Scientist: The target is a PadR family transcriptional regulator from Cellulomonas: MEPTAEGVLTQMRKGVLEFCVLAYLRSGPAYGLEIATELGRHESLFTSEGTLYPLLARLRKQGWVETTWQESRSGPPRRYYSLTDEGRAAVRTFAAIWVPFSEGVDAVLGKAS

The starting design is a 94-residue minibinder: EEEEEEEIAELIRLFLEEIKSYISKGEISKEVAKLFASQISKRLFENVDLEDDELESKLDRAVDAVAAVDDDANLPGAFRNFEEVLIEILRRLQ

Predicted complex (target, then binder):
């Protein structure tokens, strides 16, 4: 069965996207649509709301984010996500290993004829 | 507890039966309608264990979408999605 580019990207985002969300939250609390907008600025990180909101629920259940209801600029109160201490530790760990991990992938892929 | 869940179920029924009618008749503003959706959702997240990640995510997404509506023409569609989630939750509470 021949893979599609979107199918491959979907698999590549699994396990990585959650840390991108946590990394974004280092700059402060955000609600789901703000997170979706920021991730959507990066084509390879683009995800649907149908993927993002379940991810946020899992991160909350893991204890890596917490939620509060806060006033938004012009609308009703929204459910904001913030990093916990555990979430900060998780993104720090991911960042530390990302460089050697990505270099390993590049080395294997760059093996030329 | 069971008493809190029944109280929330009644709030959902009231919303589905009464608030929708007021919105369609123009008897409350979209800003008030958004506030009602936000408050119901807040009570659900605070008082009901939505152990189902999918159901929690559907509620969060739906209320976020209602809150984001700028155009009155788009409000009925966003509310319809929110209503569908509330109906699913109501069935779980019964």

Where do they meet?

Colleague: The binder's second helix lies against target Trp69, on a strand, and Pro76 and Pro77, in a loop. Its third helix meets target Leu33, Glu49, Tyr53 and Pro54, with acidic side chains reaching target Arg60, Arg78 and Arg79. All structures and outcomes here are computed, not measured.

Scientist: The first trial puts glutamine in place of Leu35 and alanine in place of Ser38. Leu35 grazes the target's loop prolines, while Ser38 rests on Pro76 and hydrogen-bonds to the Pro77 backbone. What happens?

Colleague: Predicted affinity increases, and this becomes the running best. Gln35 settles against target Pro76, while Ala38 makes only light contact. The serine's hydrogen bond seems dispensable, though either mutation could supply the gain.

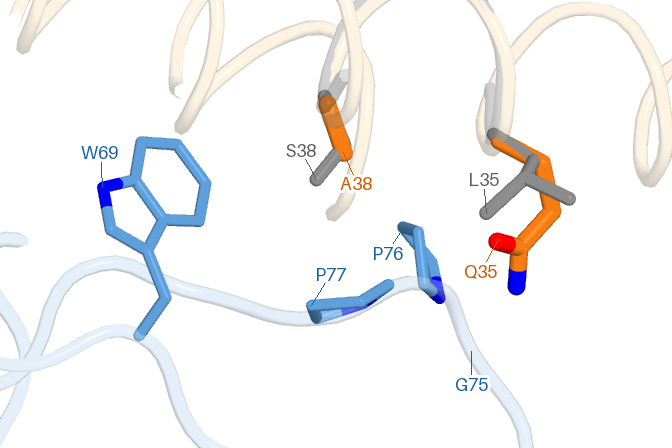
Glutamine in place of Leu35 and alanine in place of Ser38 near target Trp69, Pro76 and Pro77, with old side chains gray, new ones orange and target residues blue. Here and below, any dashes link polar atoms that lie close in one sampled model; the description keeps to bonds found in a majority of the models.

Scientist: What about alanine in place of Asp60 and leucine in place of Ala67? Asp60 forms a salt bridge with target Arg79 and a hydrogen bond with Tyr81; Ala67 touches target Pro76.

Colleague: The modelled interaction gets weaker. Ala60 keeps only contact with target Tyr53. Leu67 reaches target Arg78, but binder Asp64 loses its salt bridge there and its bonds to the Gly32 and Leu33 backbone. Greasy contact probably cannot repay those polar losses.

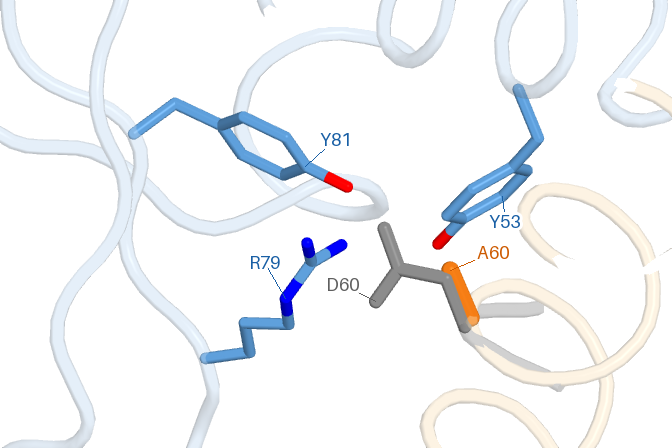
Alanine in place of Asp60, beside target Tyr53, Arg79 and Tyr81.

Scientist: And leucine in place of Ala67, by target Pro76, with glycine in place of Asp72, which has no stable target contact?

Colleague: That is expected to be a much weaker binder. Leu67 again reaches target Arg78, and binder Asp64 again loses its bond to Leu33. Leucine may crowd its neighbor, while glycine could loosen the fourth helix.

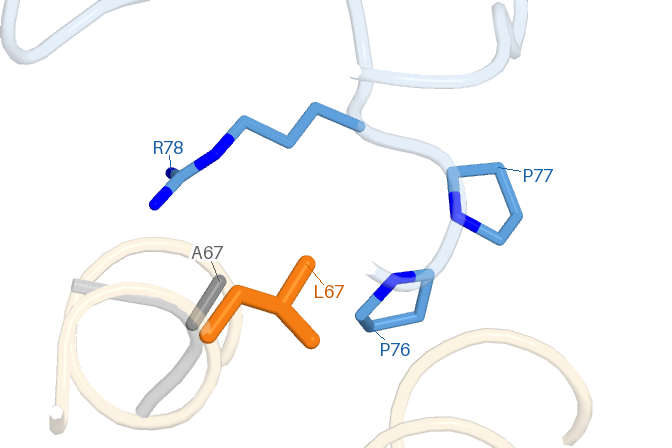
Leucine in place of Ala67, near target Pro76, Pro77 and Arg78.

Scientist: Next come tyrosine in place of Phe45 and valine in place of Glu51. Phe45 lies against target Trp69 and Arg79; Glu51 has a backbone-mediated hydrogen bond with target Lys61.

Colleague: The pair is computed to be highly unfavorable, and no reliable complex emerges. The added hydroxyl might fit poorly, or valine might distort the binder's loop.

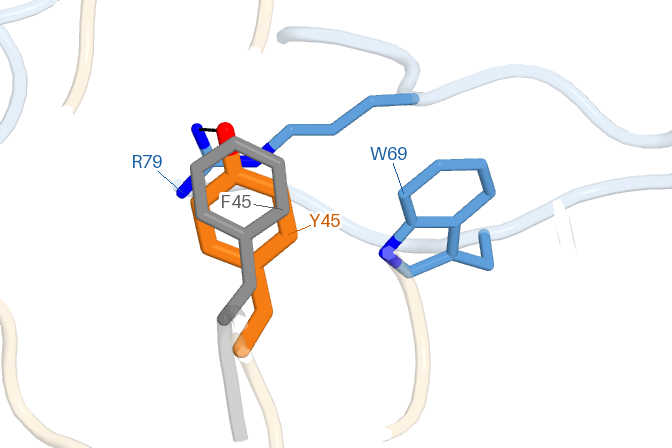
Tyrosine in place of Phe45, beside target Trp69 and Arg79.

Scientist: How about tyrosine in place of Lys42, which leans on target Trp69, and lysine in place of Ala65, which brushes target Leu33?

Colleague: It underperforms badly in silico. Tyr42 still touches Trp69. Lys65 forms a salt bridge with target Glu49, while binder Arg61 loses its own, and binder Asp53 leaves target Lys61. The new bridge may merely displace an existing one.

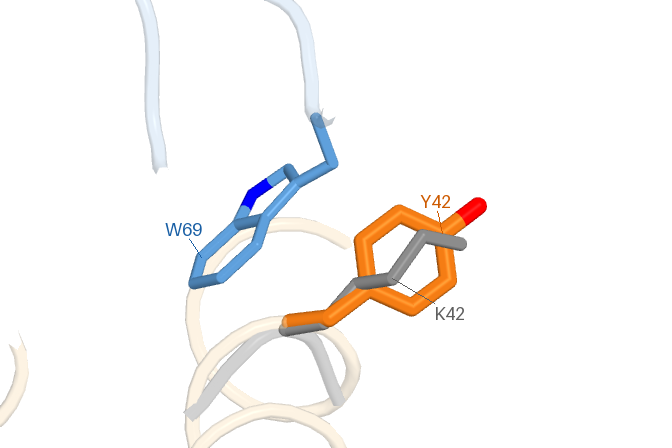
Tyrosine in place of Lys42, next to target Trp69.

Scientist: Suppose alanine in place of Asp60, the partner of target Arg79 and Tyr81, comes with serine in place of Ala68, which skims target Leu33 and Arg78.

Colleague: Predicted affinity decreases sharply, and the binder's placement becomes uncertain. Both trials with Ala60 lose ground, suggesting the carboxylate matters, although neither isolates it.

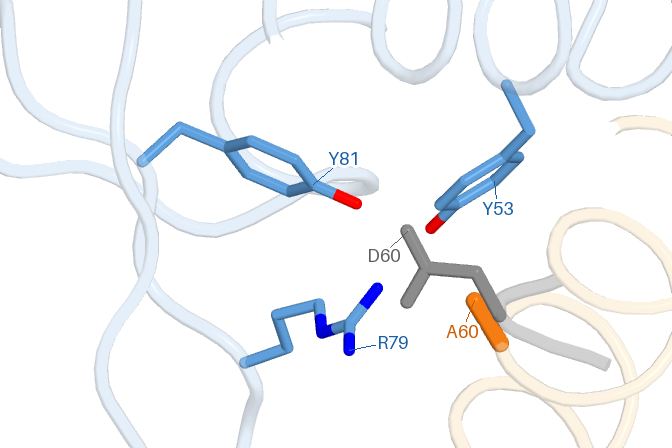
Alanine in place of Asp60, shown with target Tyr53, Arg79 and Tyr81.

Scientist: Then there is glutamate in place of Phe45, on target Trp69 and Arg79, with tryptophan in place of Glu56, which pairs with target Arg60 and Arg79.

Colleague: The modelled interaction gets far weaker. Glu45 bridges to target Arg79 and hydrogen-bonds to Thr67 and Trp69. Trp56 lies against both arginines but cannot balance their charge. Swapping the acidic and aromatic roles apparently suits this surface poorly.

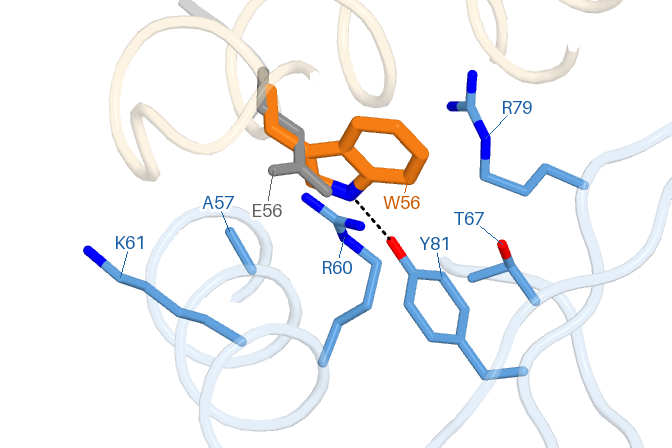
Tryptophan in place of Glu56, among target Ala57, Arg60, Lys61 and Arg79.

Scientist: What of valine in place of Ser57, against target Tyr53 and Pro54, and glutamate in place of Asp60, bonded to target Arg79 and Tyr81?

Colleague: This is expected to be a weaker binder. Both positions keep their partners, but binder Glu51, Glu56 and Asp64 lose contacts with target Lys61, Ala57 and Gly32, respectively. The extra bulk may nudge the third helix out of position.

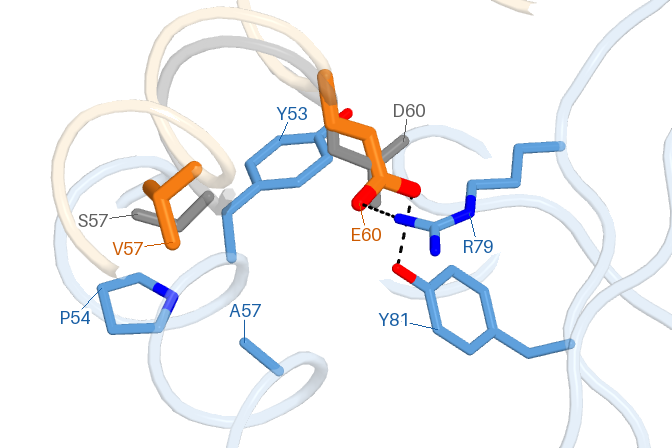
Glutamate in place of Asp60 and valine in place of Ser57, near target Tyr53, Pro54, Arg79 and Tyr81.

Scientist: Now take tryptophan in place of Lys34, which touches target Pro76, and arginine in place of Glu56, the partner of target Arg60 and Arg79.

Colleague: Predicted affinity decreases steeply, with no trustworthy docking. Arg56 would bring positive charge into an already positive patch, so repulsion is plausible, though the bulky tryptophan may contribute.

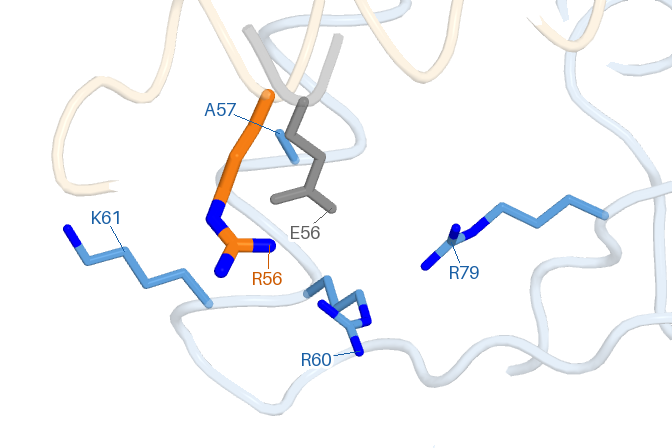
Arginine in place of Glu56, with target Arg60, Lys61 and Arg79.

Scientist: What happens with valine in place of Asp64 and tyrosine in place of Ala67? Asp64 hydrogen-bonds to target Tyr53 and the Gly32 and Leu33 backbone, and pairs with Arg78. Ala67 meets target Pro76.

Colleague: The design underperforms severely in silico and has no convincing binding arrangement. Valine's side chain cannot make those polar bonds, and tyrosine may be too large beside the loop.

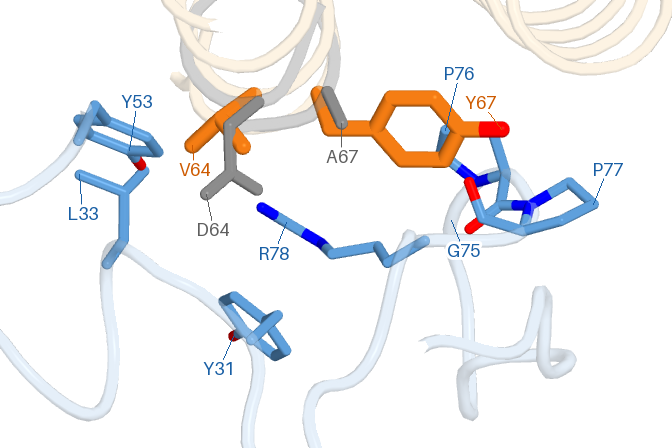
Valine in place of Asp64 and tyrosine in place of Ala67, laid onto the earlier design's pose near target Leu33, Tyr53, Pro76 and Arg78.

Scientist: And glutamate in place of Asp64, within that same network, plus methionine in place of Arg61, which touches target Tyr53 and pairs with Glu49?

Colleague: That is computed to be strongly unfavorable. Met61 keeps the packing but loses the salt bridge. Glu64 still pairs with target Arg78, yet the hydrogen bonds to Gly32, Leu33 and Tyr53 vanish. Aspartate's shorter reach probably matters as well as its charge.

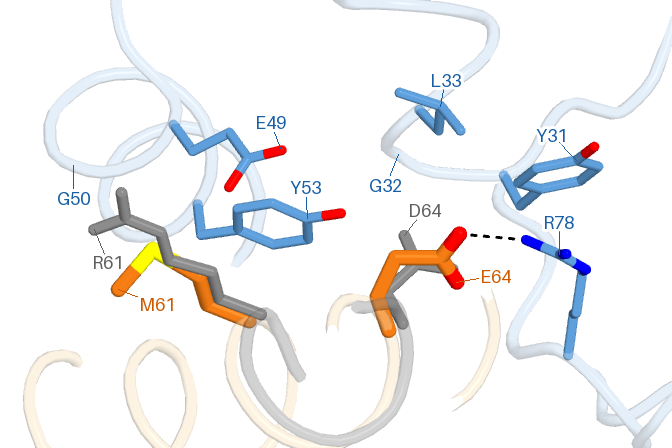
Glutamate in place of Asp64 and methionine in place of Arg61, near target Gly32, Leu33, Glu49, Tyr53 and Arg78.

Scientist: Consider glutamate in place of Lys42 and histidine in place of Phe45. Both originals lie on target Trp69, and Phe45 also meets Arg79.

Colleague: The modelled interaction gets much weaker, leaving no dependable pose. Every replacement of Phe45 so far is more polar and fares badly, hinting that this patch prefers a nonpolar ring, but each has a companion mutation.

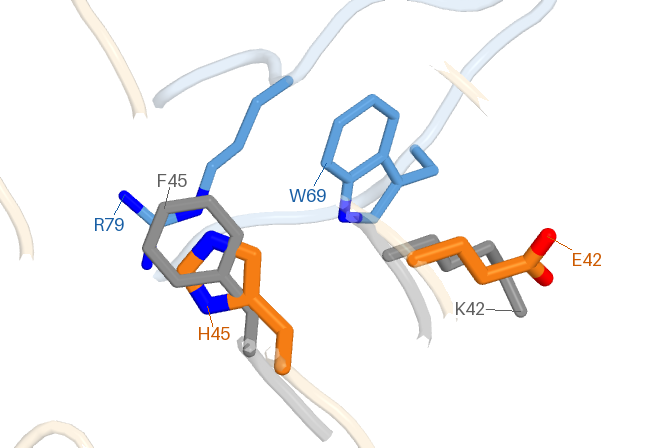
Glutamate in place of Lys42 and histidine in place of Phe45, laid onto the earlier design's pose by target Trp69 and Arg79.

Scientist: What about arginine in place of Glu10, which has no lasting target contact, and glycine in place of Ser57, against target Tyr53 and Pro54?

Colleague: It outperforms the running best in silico and takes over. Gly57 touches the target only lightly, but binder Asp53 shifts its packing from target Lys61 to Ala57 and Arg58, and binder Glu54 gains Pro54. Removing the side chain may let the helices nestle closer, consistent with the earlier valine result. Arg10 makes no stable contact, but could help indirectly.

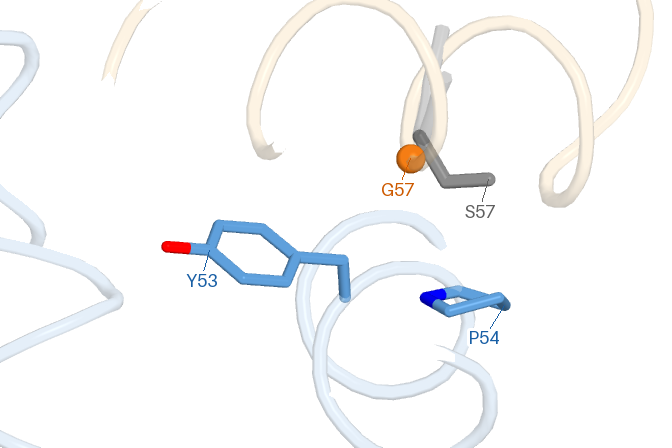
Glycine in place of Ser57, facing target Tyr53 and Pro54.

Scientist: From there, how does glycine in place of Ala38 fare with aspartate in place of Glu54? The originals rest on target Pro77 and Pro54, respectively.

Colleague: Predicted affinity decreases. Both shorter residues only graze their prolines, binder Gln35 leaves target Pro76, and Asp64 loses a backbone-mediated bond to target Arg78. The trimming seems to remove useful packing.

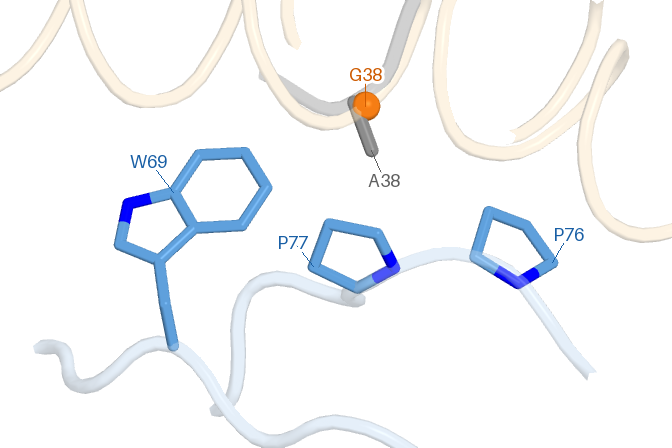
Glycine in place of Ala38, near target Trp69, Pro76 and Pro77.

Scientist: Next is arginine in place of Glu56, now paired with target Arg60, Lys61 and Arg79, alongside methionine in place of Ala68, which brushes target Leu33 and Arg78.

Colleague: This is expected to be a far weaker binder, without a credible docked structure. Arg56 fares badly with two different companions, strengthening the case for charge repulsion.

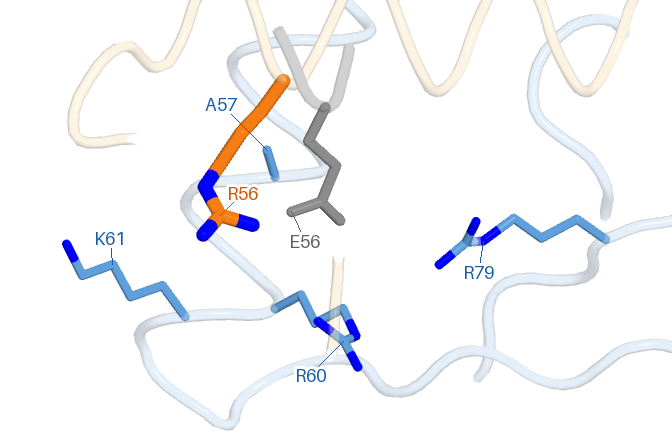
Arginine in place of Glu56, beside target Ala57, Arg60, Lys61 and Arg79.

Scientist: And lysine in place of Arg61, the partner of target Glu49 and Tyr53, with alanine in place of Gly77, which lacks any consistent target contact?

Colleague: Predicted affinity is essentially unchanged, so the running best stays. The new lysine touches both partners without the salt bridge, Ala77 stays out of contact, and binder Val63 gains target Trp69. That bridge may be dispensable, unless other changes compensate.

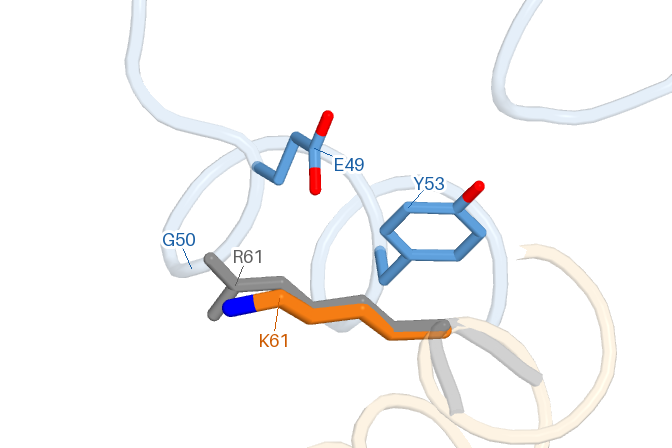
Lysine in place of Arg61, near target Glu49, Gly50 and Tyr53.

Scientist: What about aspartate in place of Ser41, on target Trp69, and lysine in place of Glu54, on target Pro54?

Colleague: The combination is computed to be very unfavorable. Asp41 pairs with target Arg79, but binder Asp60 loses that bridge, and Asp64 loses its backbone-mediated bond to target Arg78. Lys54 scarcely reaches Pro54. As with Lys65, a new charge may be competing for an occupied partner.

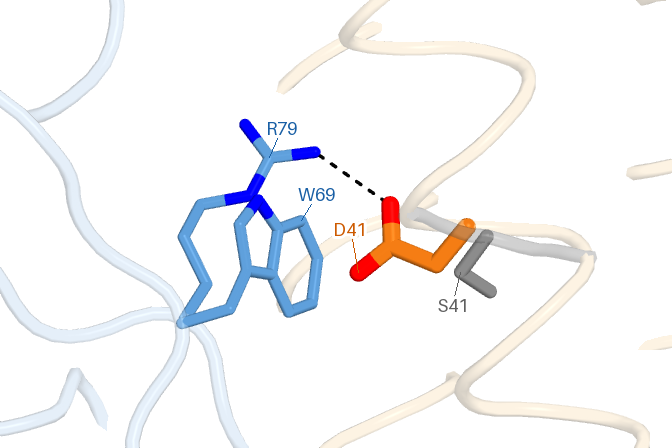
Aspartate in place of Ser41, beside target Trp69 and Arg79.

Scientist: Which design is best overall?

Colleague: The one carrying Arg10, Gln35, Ala38 and Gly57. It has a confidently modelled interface and is expected to be a stronger binder than the start: EEEEEEEIARLIRLFLEEIKSYISKGEISKEVAKQFAAQISKRLFENVDLEDDELEGKLDRAVDAVAAVDDDANLPGAFRNFEEVLIEILRRLQ

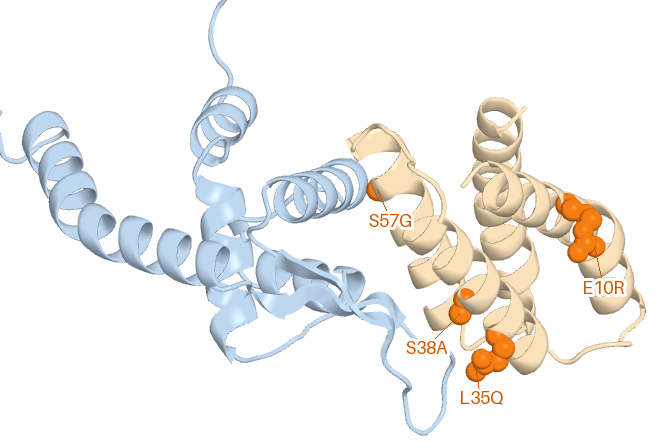
The final complex, with the target pale blue, the binder pale orange and side chains that differ from the start as orange spheres.

Scientist: So what does this target want?

Colleague: The predictions favor an acidic third helix: Glu56 for target Arg60, Lys61 and Arg79; Asp60 for Arg79 and Tyr81; and Asp64 for Arg78, Tyr53 and the Gly32 and Leu33 backbone. They also favor nonpolar Phe45 against target Trp69, Gln35 and Ala38 beside the loop prolines, Glu54 on target Pro54, and small residues at binder positions 57 and 67. Binder position 61 appears to accept arginine or lysine.

Since the mutations come in pairs, individual roles remain inferences. Still, the predictions argue against positive charge at binder position 56, lengthening or removing the aspartates at 60 and 64, and adding charges that compete with existing salt bridges.